# Substitutions in a minibinder against Mycobacterium tuberculosis dTDP-4-dehydrorhamnose 3,5-epimerase

The binder covered a stretch of β-sheet and the adjoining loops on dTDP-4-dehydrorhamnose 3,5-epimerase from Mycobacterium tuberculosis. One end of this surface was rich in charged residues, most of them acidic. The middle presented aromatic and aliphatic side chains, and the other end was a loop in which aspartates flanked a short hydrophobic segment.

Target sequence: MKARELDVPGAWEITPTIHVDSRGLFFEWLTDHGFRAFAGHSLDVRQVNCSVSSAGVLRGLHFAQLPPSQAKYVTCVSGSVFDVVVDIREGSPTFGRWDSVLLDDQDRRTIYVSEGLAHGFLALQDNSTVMYLCSAEYNPQREHTICATDPTLAVDWPLVDGAAPSLSDRDAAAPSFEDVRASGLLPRWEQTQRFIGEMRGT

Starting minibinder, 78 residues: MNRDDENYLYPNIIFRADDTPRGYRVNIFVFLQRGGKRIGFVGYAKIRFERLEDARRLAREVERLARENDNVVADVRV

Backbone model:
């Protein structure tokens, strides 16, 4: 596997080595050695999620309060999604910035979203199937949403002209980035770095 | 066929450059367009430049291509 850090520190694009033969293809989605080489610690998998989305469905932006937050190791097993990370860590050198990875069933890339970051994706095809490993189980008291189309964050979602994204009721009602920041829920950069640094020390 | 034909299908290139702590990121989206509407997503490319002028040079070439070719539309922001 090859790992490339995105323009948001702590987010990574991962490209597998794909082996093709007459039966189809094979690749190692996650190896502990490969993950530790870029992250400096193992991924402690506590939950695995799967979603299937129609074209134009947007899920996000989602984050969890730190500690412990929730890291995500995300791939698209069928179809295609535009996967986005947003830096919501107060005090970060890239606070308010976003980056992306195209996740599809051709390049078979993964995005790693470390603790403290916001995450979302736009399905580009019907039946886009996303699977992701999580470092923590679902905790509704500590998980929150931010408006995915917030004009301050200015994520360039590749929406088709004249079509609004399809959102859940929760995501559609999400507060602005400014309102979430004002509520005091955003992770802090220094605390995030300390939290992750402790995982590397083990 | 030309872009005025309601049934004519052509590429639309969306070019967006942002500064980052590690240089300038260019996001390029390609859509299919018909009758002035984006009807499908074709692809996405991400290119990093160390210098703003290199990103601006690419933007100028994309705009030139669109001006010189009736079958190409570009929407450029730097």
């Amino acid at each position: 596997m090859k790992a490339r850090e995105l323009d948001v520190p702590g987010a990574w694009e991962i490209t597998p080595t794909i082996h093709v033969d007459s039966r189809g293809l094979f690749f190692e989605w996650l190896t502990d050695h490969g993950f530790r080489a870029f992250a400096g610690h193992s991924l402690d998998v506590r939950q695995v999620n799967c979603s299937v989305s129609s074209a134009g469905v947007l899920r996000g932006l989602h984050f969890a309060q730190l500690p412990p937050s929730q890291a995500k190791y995300v791939t698209c097993v069928s179809g295609s999604v535009f996967d986005v990370v947003v830096d919501i860590r107060e005090g970060s050198p890239t606070f308010g910035r976003w980056d992306s990875v195209l996740l599809d069933d051709q390049d078979r890339r993964t995005i790693y979203v470390s603790e403290g970051l916001a995450h979302g994706f736009l399905a580009l095809q019907d039946n886009s199937t996303v699977m992701y490993l999580c470092s923590a189980e679902y905790n509704p008291q500590r998980e929150h949403t931010i408006c995915a189309t917030d004009p301050t964050l200015a994520v360039d979602w590749p929406l088709v002209d004249g079509a609004a994204p399809s959102l859940s009721d929760r995501d559609a009602a999400a507060p602005s980035f400014e309102d979430v920041r004002a509520s005091g829920l955003l992770p802090r950069w220094e605390q995030t770095q300390r939290f992750i640094g402790e995982m590397r020390g083990t | 066929m030309n872009r005025d034909d309601e049934n004519y299908l052509y590429p639309n290139i969306i070019f967006r450059a942002d500064d980052t702590p590690r240089g300038y990121r260019v996001n390029i989206f390609v859509f299919l367009q018909r009758g002035g509407k984006r009807i499908g997503f074709v692809g996405y490319a991400k290119i990093r430049f160390e210098r703003l002028e290199d990103a601006r040079r690419l933007a100028r070439e994309v705009e030139r291509l669109a001006r010189e070719n009736d079958n190409v539309v570009a929407d450029v922001r730097v």

All structures and binding outcomes described here were predicted by computer, and none was measured.

In the starting model, binder Arg22, Arg25, Lys46 and Arg48 faced the acidic patch formed by target Glu5, Asp7 and Asp99. Binder Phe29, Phe31, Phe41 and Tyr44 covered the hydrophobic region around target Phe82, Leu124 and Pro158. Each mutant was made from, and compared with, the best design available at that point, termed the baseline.

## Asp18 to Gln and Phe29 to Met

With the starting design as the baseline, changing Asp18 to Gln and Phe29 to Met lowered predicted affinity. In the first strand, Gln18 only grazed target Arg97 and Trp98, adding little to the marginal contact of the aspartate. In the second strand, Met29 met the same target residues as the phenylalanine: Phe82, Asp156 and Pro158. A flexible chain may have filled this site less well than a flat ring, but the contacts gave no clear explanation. Neither substitution was kept.

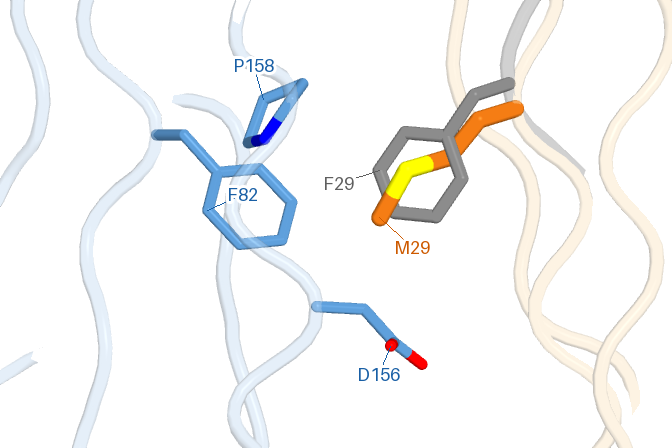
Phe29 to Met, with the old side chain in gray, the new one in orange, and target Phe82, Asp156 and Pro158 in blue. These views use one predicted model apiece and draw its polar contacts as dashes; the text goes by what most predictions agree on, which may be fewer bonds.

## Asp18 to Arg

Benchmarked against the baseline, the Asp18 to Arg mutant ranked higher for predicted binding. Where the aspartate had scarcely reached target Trp98, the arginine lay against it, hydrogen bonded to the backbone of target Ala154 and formed a salt bridge with target Asp156. The gain probably came from replacing a short, negative side chain with a long, positive one beside an acidic loop. This mutant became the baseline.

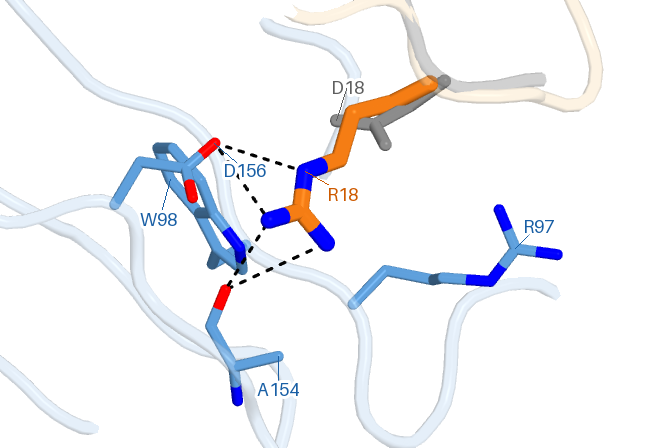
Asp18 to Arg, with target Arg97, Trp98, Ala154 and Asp156.

## Phe31 to Tyr and Phe41 to Leu

For Phe31 to Tyr with Phe41 to Leu, the prediction was worse binding. Phe31 had contacted target Pro158, Leu159 and Val160, whereas the tyrosine retained only Pro158. In the third strand, Leu41 still met target Leu124 and Pro158 but no longer reached Leu102. Both the added hydroxyl and the smaller side chain plausibly thinned the hydrophobic cover, although their effects could not be separated. The phenylalanines were retained.

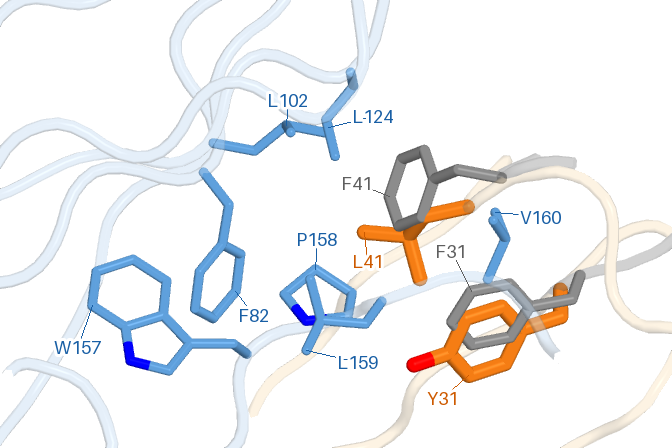
Phe31 to Tyr and Phe41 to Leu, with target residues including Leu102, Leu124, Pro158, Leu159 and Val160.

## Thr20 to Glu and Arg38 to Asn

The mutant combining Thr20 to Glu and Arg38 to Asn was compared with the baseline, and its predicted binding was judged far worse. It could not be placed reliably on the target. Previously, the loop residue Thr20 had rested on target Asp7, while Arg38, in the third strand, had held target Asp161 through a salt bridge and backbone hydrogen bonding. Adding an acid beside one aspartate and removing a base from another may both have been unfavorable. The mutant was discarded.

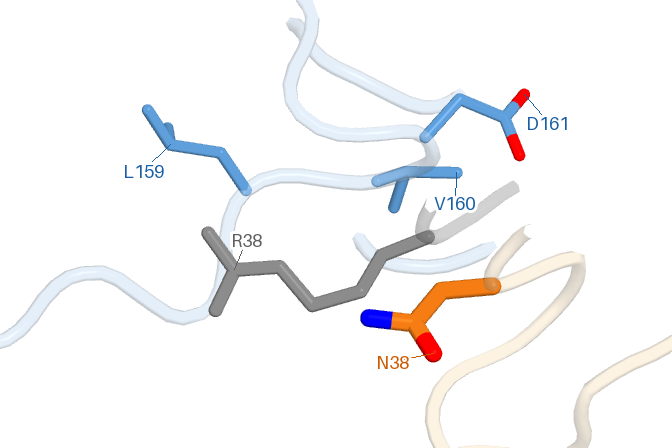
Arg38 to Asn, with target Leu159, Val160 and Asp161.

## Arg38 to Phe, Lys46 to Gln and Asn69 to Asp

Relative to the baseline, modelled binding was far weaker with Arg38 to Phe, Lys46 to Gln and Asn69 to Asp. No dependable binding mode emerged, and the baseline stood. Besides removing the charge that paired with target Asp161, the changes eliminated Lys46, which had formed a salt bridge with target Asp99 and a hydrogen bond to the backbone of target Ser100. Asn69 had made no lasting contact. Each substitution made the binder more negative, which may have suited this acidic surface poorly.

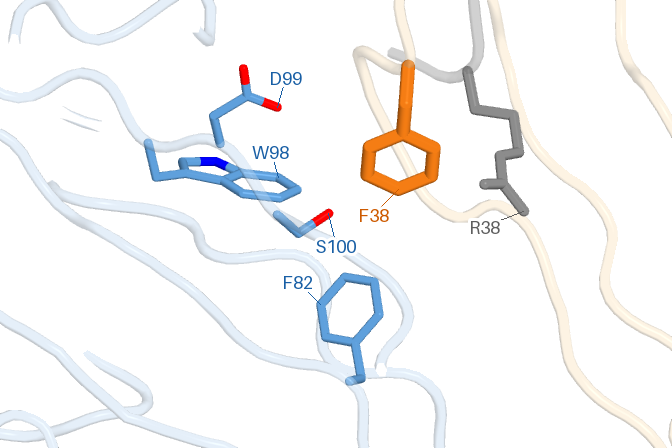
Arg38 to Phe, with the old binder superimposed on the new pose beside target Phe82, Trp98, Asp99 and Ser100.

## Asp19 to Gln and Asn27 to Asp

Next to the baseline, the mutant carrying Asp19 to Gln and Asn27 to Asp was expected to bind far worse. Its position was too uncertain to assign contacts. The backbone of Asp19 had hydrogen bonded to target Arg97, and Asn27 had sat just within reach of target Trp98 and Asp156. A carboxylate at binder position 27 might have been repelled by that aspartate, but either substitution could have been responsible. Both were dropped.

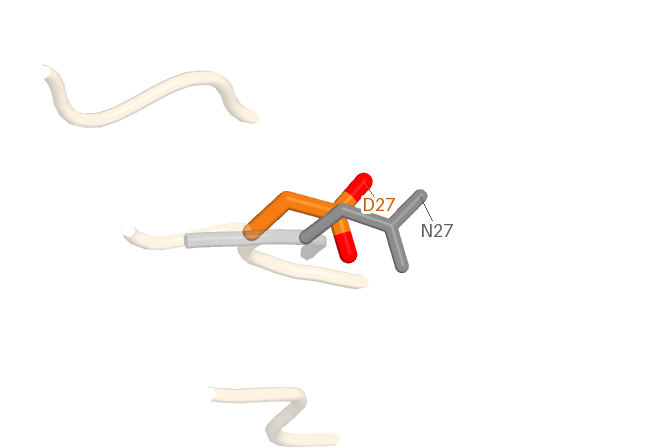
Asn27 to Asp, with the old binder superimposed on the new pose and no target residue near enough to draw.

## Asp19 to Tyr and Ile39 to Phe

Changing Asp19 to Tyr and Ile39 to Phe lowered predicted affinity far below the baseline. Tyr19 lost the backbone hydrogen bond to target Arg97, and Phe39 gave up the faint contact of the isoleucine with target Val160. Elsewhere, the salt bridge between binder Arg18 and target Asp156 disappeared, although binder Arg16 took it over. The bulky rings apparently disturbed the fit without contributing packing of their own, and neither was kept.

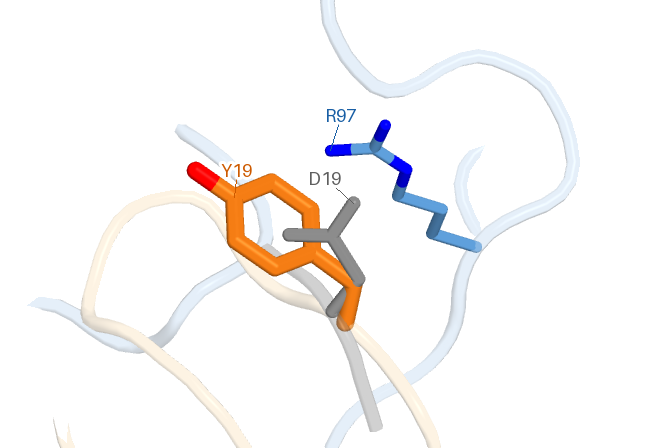
Asp19 to Tyr, with target Arg97.

## Arg18 to Tyr

Set against the baseline, the Arg18 to Tyr mutant ranked about equally for predicted binding. The tyrosine still lay against target Trp98 and replaced the salt bridge to target Asp156 with a hydrogen bond, while the bond to target Ala154 was lost. Positive charge therefore seemed dispensable here, provided that the side chain had enough reach and could donate a hydrogen bond. Arg18 remained in the baseline.

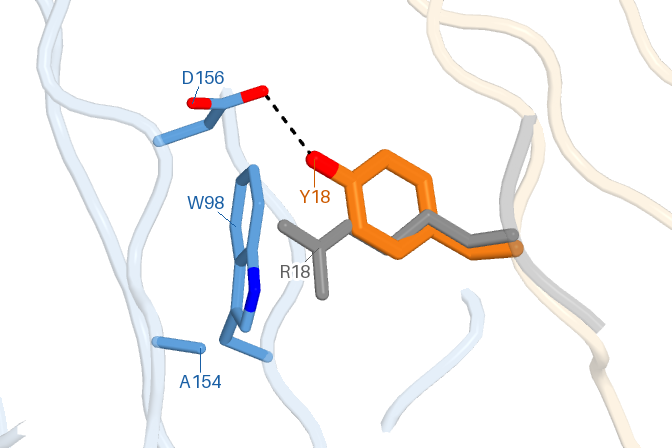
Arg18 to Tyr, with target Trp98, Ala154 and Asp156.

## Thr20 to Arg

The prediction for Thr20 to Arg was poorer binding. Although the threonine had touched target Asp7, the arginine formed no salt bridge there and found no other stable partner. Binder Arg18 also lost its contacts with target Trp98, Ala154 and Asp156, while binder Tyr10 and Asn12 made new ones elsewhere. This suggested a wider rearrangement, and showed that a nearby opposite charge did not guarantee pairing. Thr20 was retained.

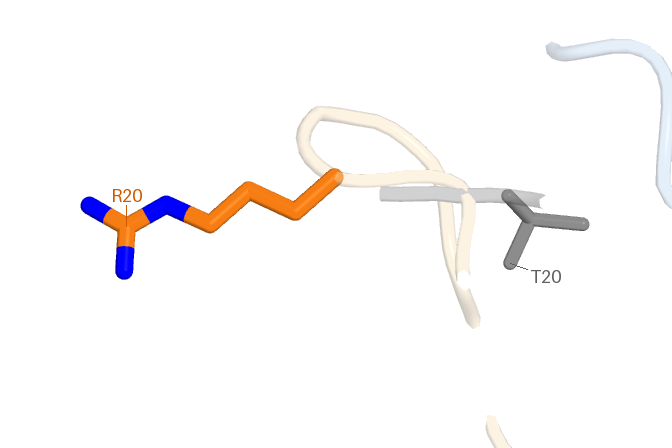
Thr20 to Arg, with the old binder superimposed on the new pose and no target residue within drawing distance.

## Lys37 to Tyr, Ile39 to Val and Tyr44 to Thr

When Lys37 to Tyr, Ile39 to Val and Tyr44 to Thr were assessed together, computed binding was judged far worse than the baseline. The model settled on no reliable arrangement. Lys37 and Ile39 had been peripheral, whereas Tyr44 had covered target Phe82 and Leu102 and hydrogen bonded to target Ser100. Loss of that ring was the most plausible cause, although it was not tested alone. The baseline was unchanged.

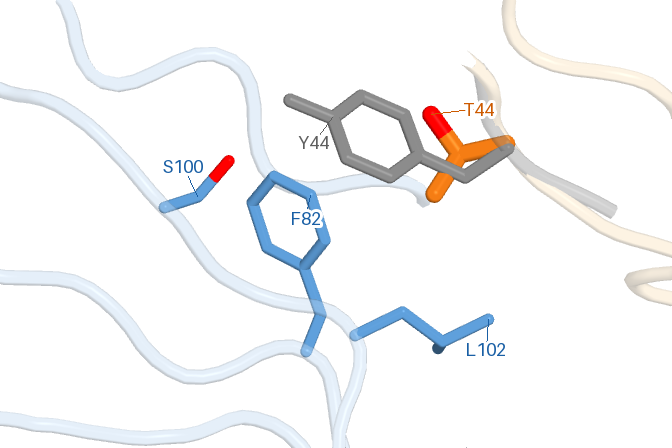
Tyr44 to Thr, with target Phe82, Ser100 and Leu102.

## Phe41 to Val and Lys46 to His

Against the baseline, Phe41 to Val with Lys46 to His gave far weaker predicted binding. The new contacts could not be established. Valine was probably too short to span target Leu102, Leu124 and Pro158 as Phe41 had, and a largely neutral histidine would be a poor replacement for lysine opposite target Asp99. The mutant may thus have weakened the hydrophobic and charged regions at once, and it was set aside.

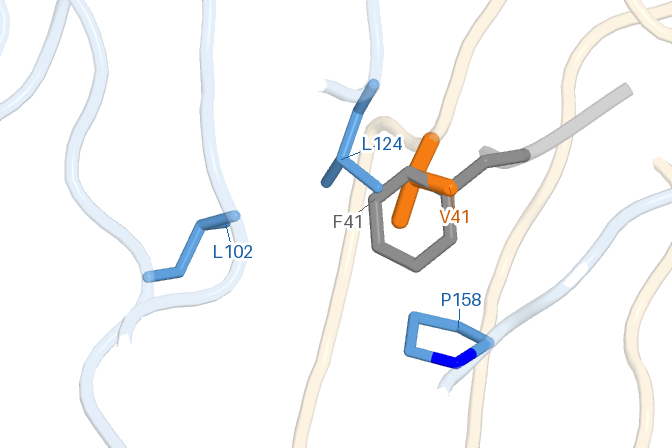
Phe41 to Val, with target Leu102, Leu124 and Pro158.

## Asp19 to Gln, Pro21 to Ser and Tyr44 to Thr

Compared with the baseline, the mutant with Asp19 to Gln, Pro21 to Ser and Tyr44 to Thr was predicted to bind far worse. It had no well-defined placement and was not pursued. Pro21 had rested on target Thr94 and may have stiffened its own loop. The other substitutions altered the residues facing target Arg97 and Phe82, and each had already appeared in a much poorer mutant, which cast suspicion on both without isolating either.

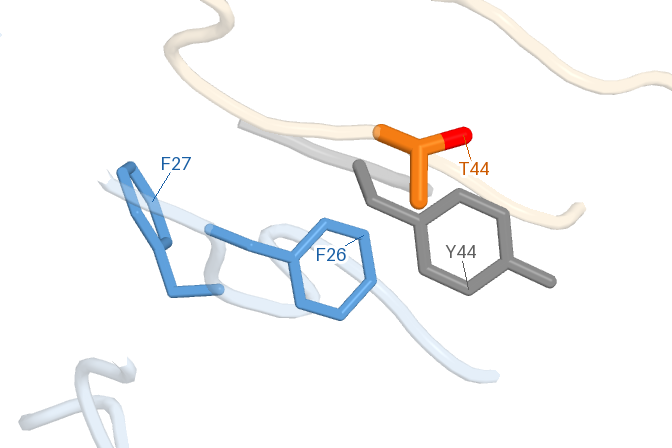
Tyr44 to Thr, with the old binder superimposed on the new pose beside target Phe26 and Phe27.

## Asn27 to Gly and Arg38 to Tyr

Changing Asn27 to Gly and Arg38 to Tyr probably lowered predicted affinity. The binder shifted, and Tyr38 exchanged the arginine's hold on target Asp161 for packing against target Ala55 and a hydrogen bond to the backbone of target Leu124. Gly27 lost the light contact with target Trp98 and Asp156. Glycine generally destabilizes β-strands, which may have counted against this mutant. It was not adopted.

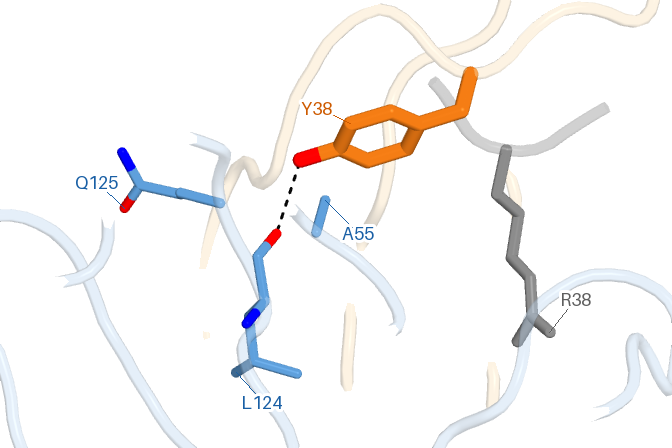
Arg38 to Tyr, with the old binder superimposed on the new pose beside target Ala55, Leu124 and Gln125.

## Met1 to Val, Arg38 to Tyr and Asn71 to Asp

Benchmarked against the baseline, the combination of Met1 to Val, Arg38 to Tyr and Asn71 to Asp ranked higher for predicted binding. Tyr38 again left target Asp161 for Ala55 and the Leu124 backbone, and binder Ile14 gained packing against target Pro158 and Val160. Binder positions 1 and 71 made no persistent contact before or after. The tyrosine was thus the likeliest contributor, though not a proven one, and Gly27 the likelier liability in the preceding mutant. All three substitutions entered the baseline.

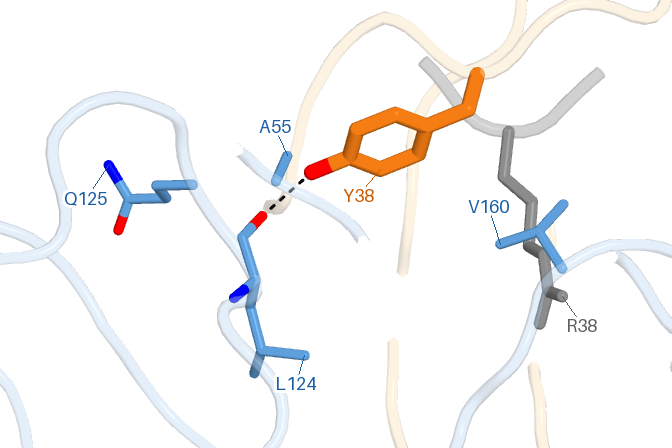
Arg38 to Tyr, with the old binder superimposed on the new pose beside target Ala55, Leu124, Gln125 and Val160.

## Asn12 to Tyr, Gln33 to Phe and Ala55 to Val

For binder Asn12 to Tyr, Gln33 to Phe and Ala55 to Val, the expected result was slightly worse binding. Tyr12 turned a marginal approach into packing against target Val160 and Asp161, with hydrogen bonds to the latter. Phe33 kept the glutamine's contact with target Val160 but lost its hydrogen bond to Asp161, and Val55, in the binder's helix, stayed out of the interface. The phenylalanine, or the low helix propensity of valine, may have offset the new contacts. The baseline was retained.

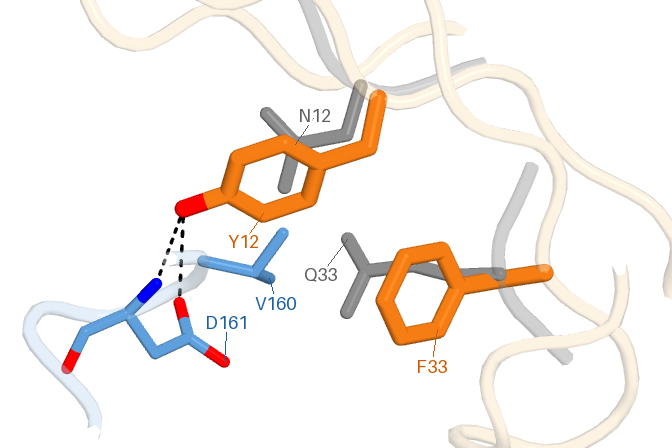
Asn12 to Tyr and Gln33 to Phe, with target Val160 and Asp161.

## Arg18 to Phe, Tyr38 to Leu and Tyr44 to Ile

The mutant bearing Arg18 to Phe, Tyr38 to Leu and Tyr44 to Ile was evaluated against the baseline, and its predicted binding was judged far worse. No trustworthy complex was obtained. The new side chains could not reproduce the polar interactions of Arg18 with target Ala154 and Asp156, or of Tyr38 with target Leu124, and Ile44 offered no ring to target Phe82 and Leu102. Hydrophobicity alone appeared insufficient across these positions, and the mutant was rejected.

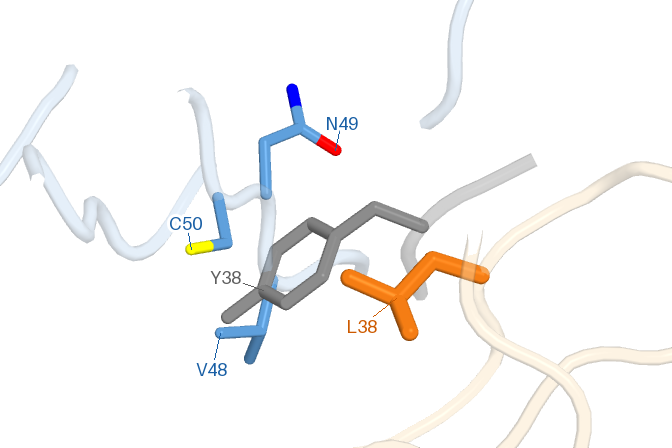
Tyr38 to Leu, with the old binder superimposed on the new pose beside target Val48, Asn49 and Cys50.

## Val1 to Met and Arg48 to Tyr

Relative to the baseline, Val1 to Met with Arg48 to Tyr gave roughly equivalent modelled binding. Tyr48 replaced the salt bridge to target Asp7 with a hydrogen bond, and residue 1 remained outside the interface. As at binder position 18, a tyrosine seemed able to stand in for an arginine facing an aspartate. Neither substitution was carried forward.

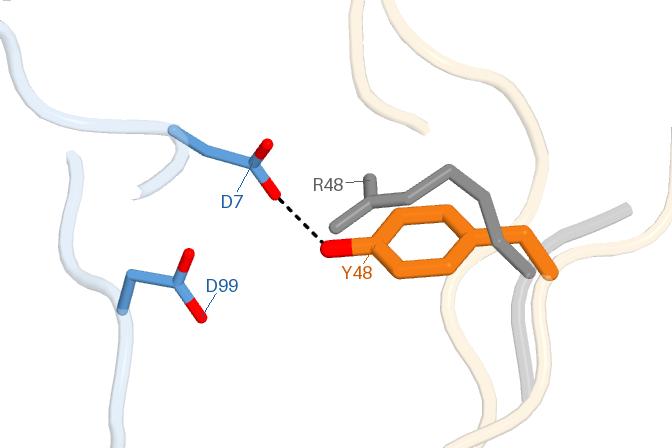
Arg48 to Tyr, with target Asp7 and Asp99.

## Arg25 to Val and Phe31 to Ile

Next to the baseline, the mutant with Arg25 to Val and Phe31 to Ile was predicted to bind worse. Arg25 had bridged target Asp7 and Asp99 and hydrogen bonded to the backbone of target Trp98, whereas the valine merely brushed Asp7. Ile31 kept target Val160 but lost Leu124 and Pro158. Binder Arg18 moved to target Trp98 and Asp99, apparently filling the vacancy at the expense of its own contacts with Ala154 and Asp156. Either substitution could have been costly, and both were abandoned.

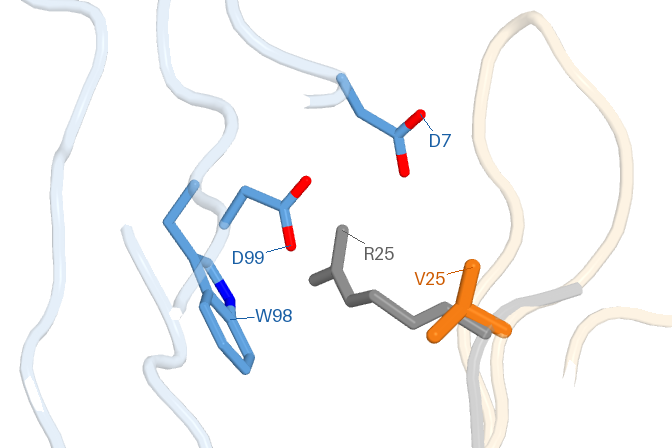
Arg25 to Val, with target Asp7, Trp98 and Asp99.

## Asn12 to Tyr and Asn27 to Leu

Changing Asn12 to Tyr and Asn27 to Leu raised predicted affinity above the baseline. Both asparagines had made only glancing contact. Tyr12 again lay against target Val160 and Asp161, hydrogen bonding to the backbone and side chain of the aspartate, while Leu27 settled onto target Phe82 and Trp98. A nonpolar side chain plausibly suited these rings better than the asparagine, aspartate or glycine seen there earlier, although the gain could not be divided between the substitutions. Both were kept.

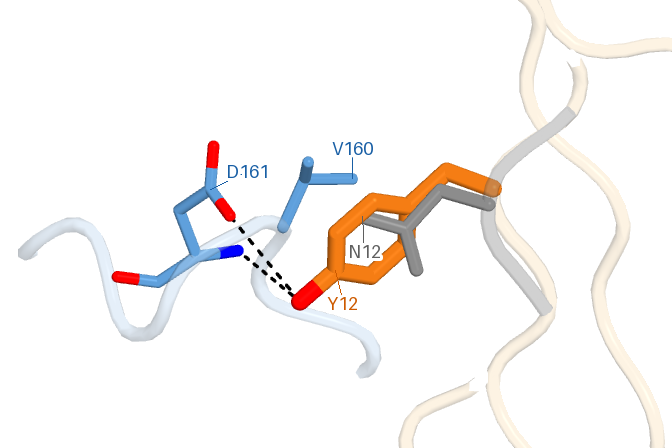
Asn12 to Tyr, with target Val160 and Asp161.

## The final design and the preferences of the target

The best design carried Met1 to Val, Asn12 to Tyr, Asp18 to Arg, Asn27 to Leu, Arg38 to Tyr and Asn71 to Asp. Its predicted binding was far better than that of the starting design, and its interface was modelled with confidence.

Final sequence: VNRDDENYLYPYIIFRARDTPRGYRVLIFVFLQRGGKYIGFVGYAKIRFERLEDARRLAREVERLARENDDVVADVRV

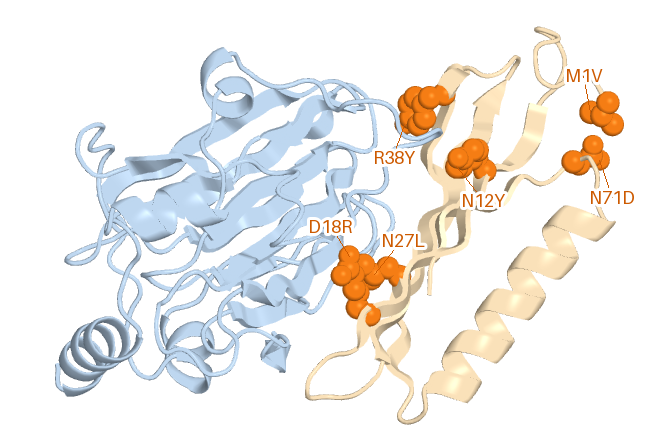
The final complex, with the target in pale blue, the binder in pale orange and the side chains that differ from the start as orange spheres.

The predictions favored broad, largely aromatic cover of target Phe82, Leu102, Leu124 and Pro158, supplied by binder Phe29, Phe31, Phe41 and Tyr44 and extended toward target Trp98 by Leu27. At the acidic patch around target Asp7 and Asp99, they favored retaining long basic side chains, particularly binder Arg25 and Lys46, although position 48 appeared to accept tyrosine.

Around the rim, the preferred side chains both packed and donated hydrogen bonds: arginine or tyrosine at binder position 18 for target Asp156, Tyr12 for target Asp161, and Tyr38 for the backbone of target Leu124. Of these, only position 18 was tested in isolation.

Mostly on the evidence of combined substitutions, the predictions argued against shrinking the central aromatic residues, placing acids opposite the target's aspartates, or altering binder Asp19, Thr20 and Pro21. They favored preserving that core while giving loosely engaged positions side chains with the reach and chemistry to match the surface opposite them.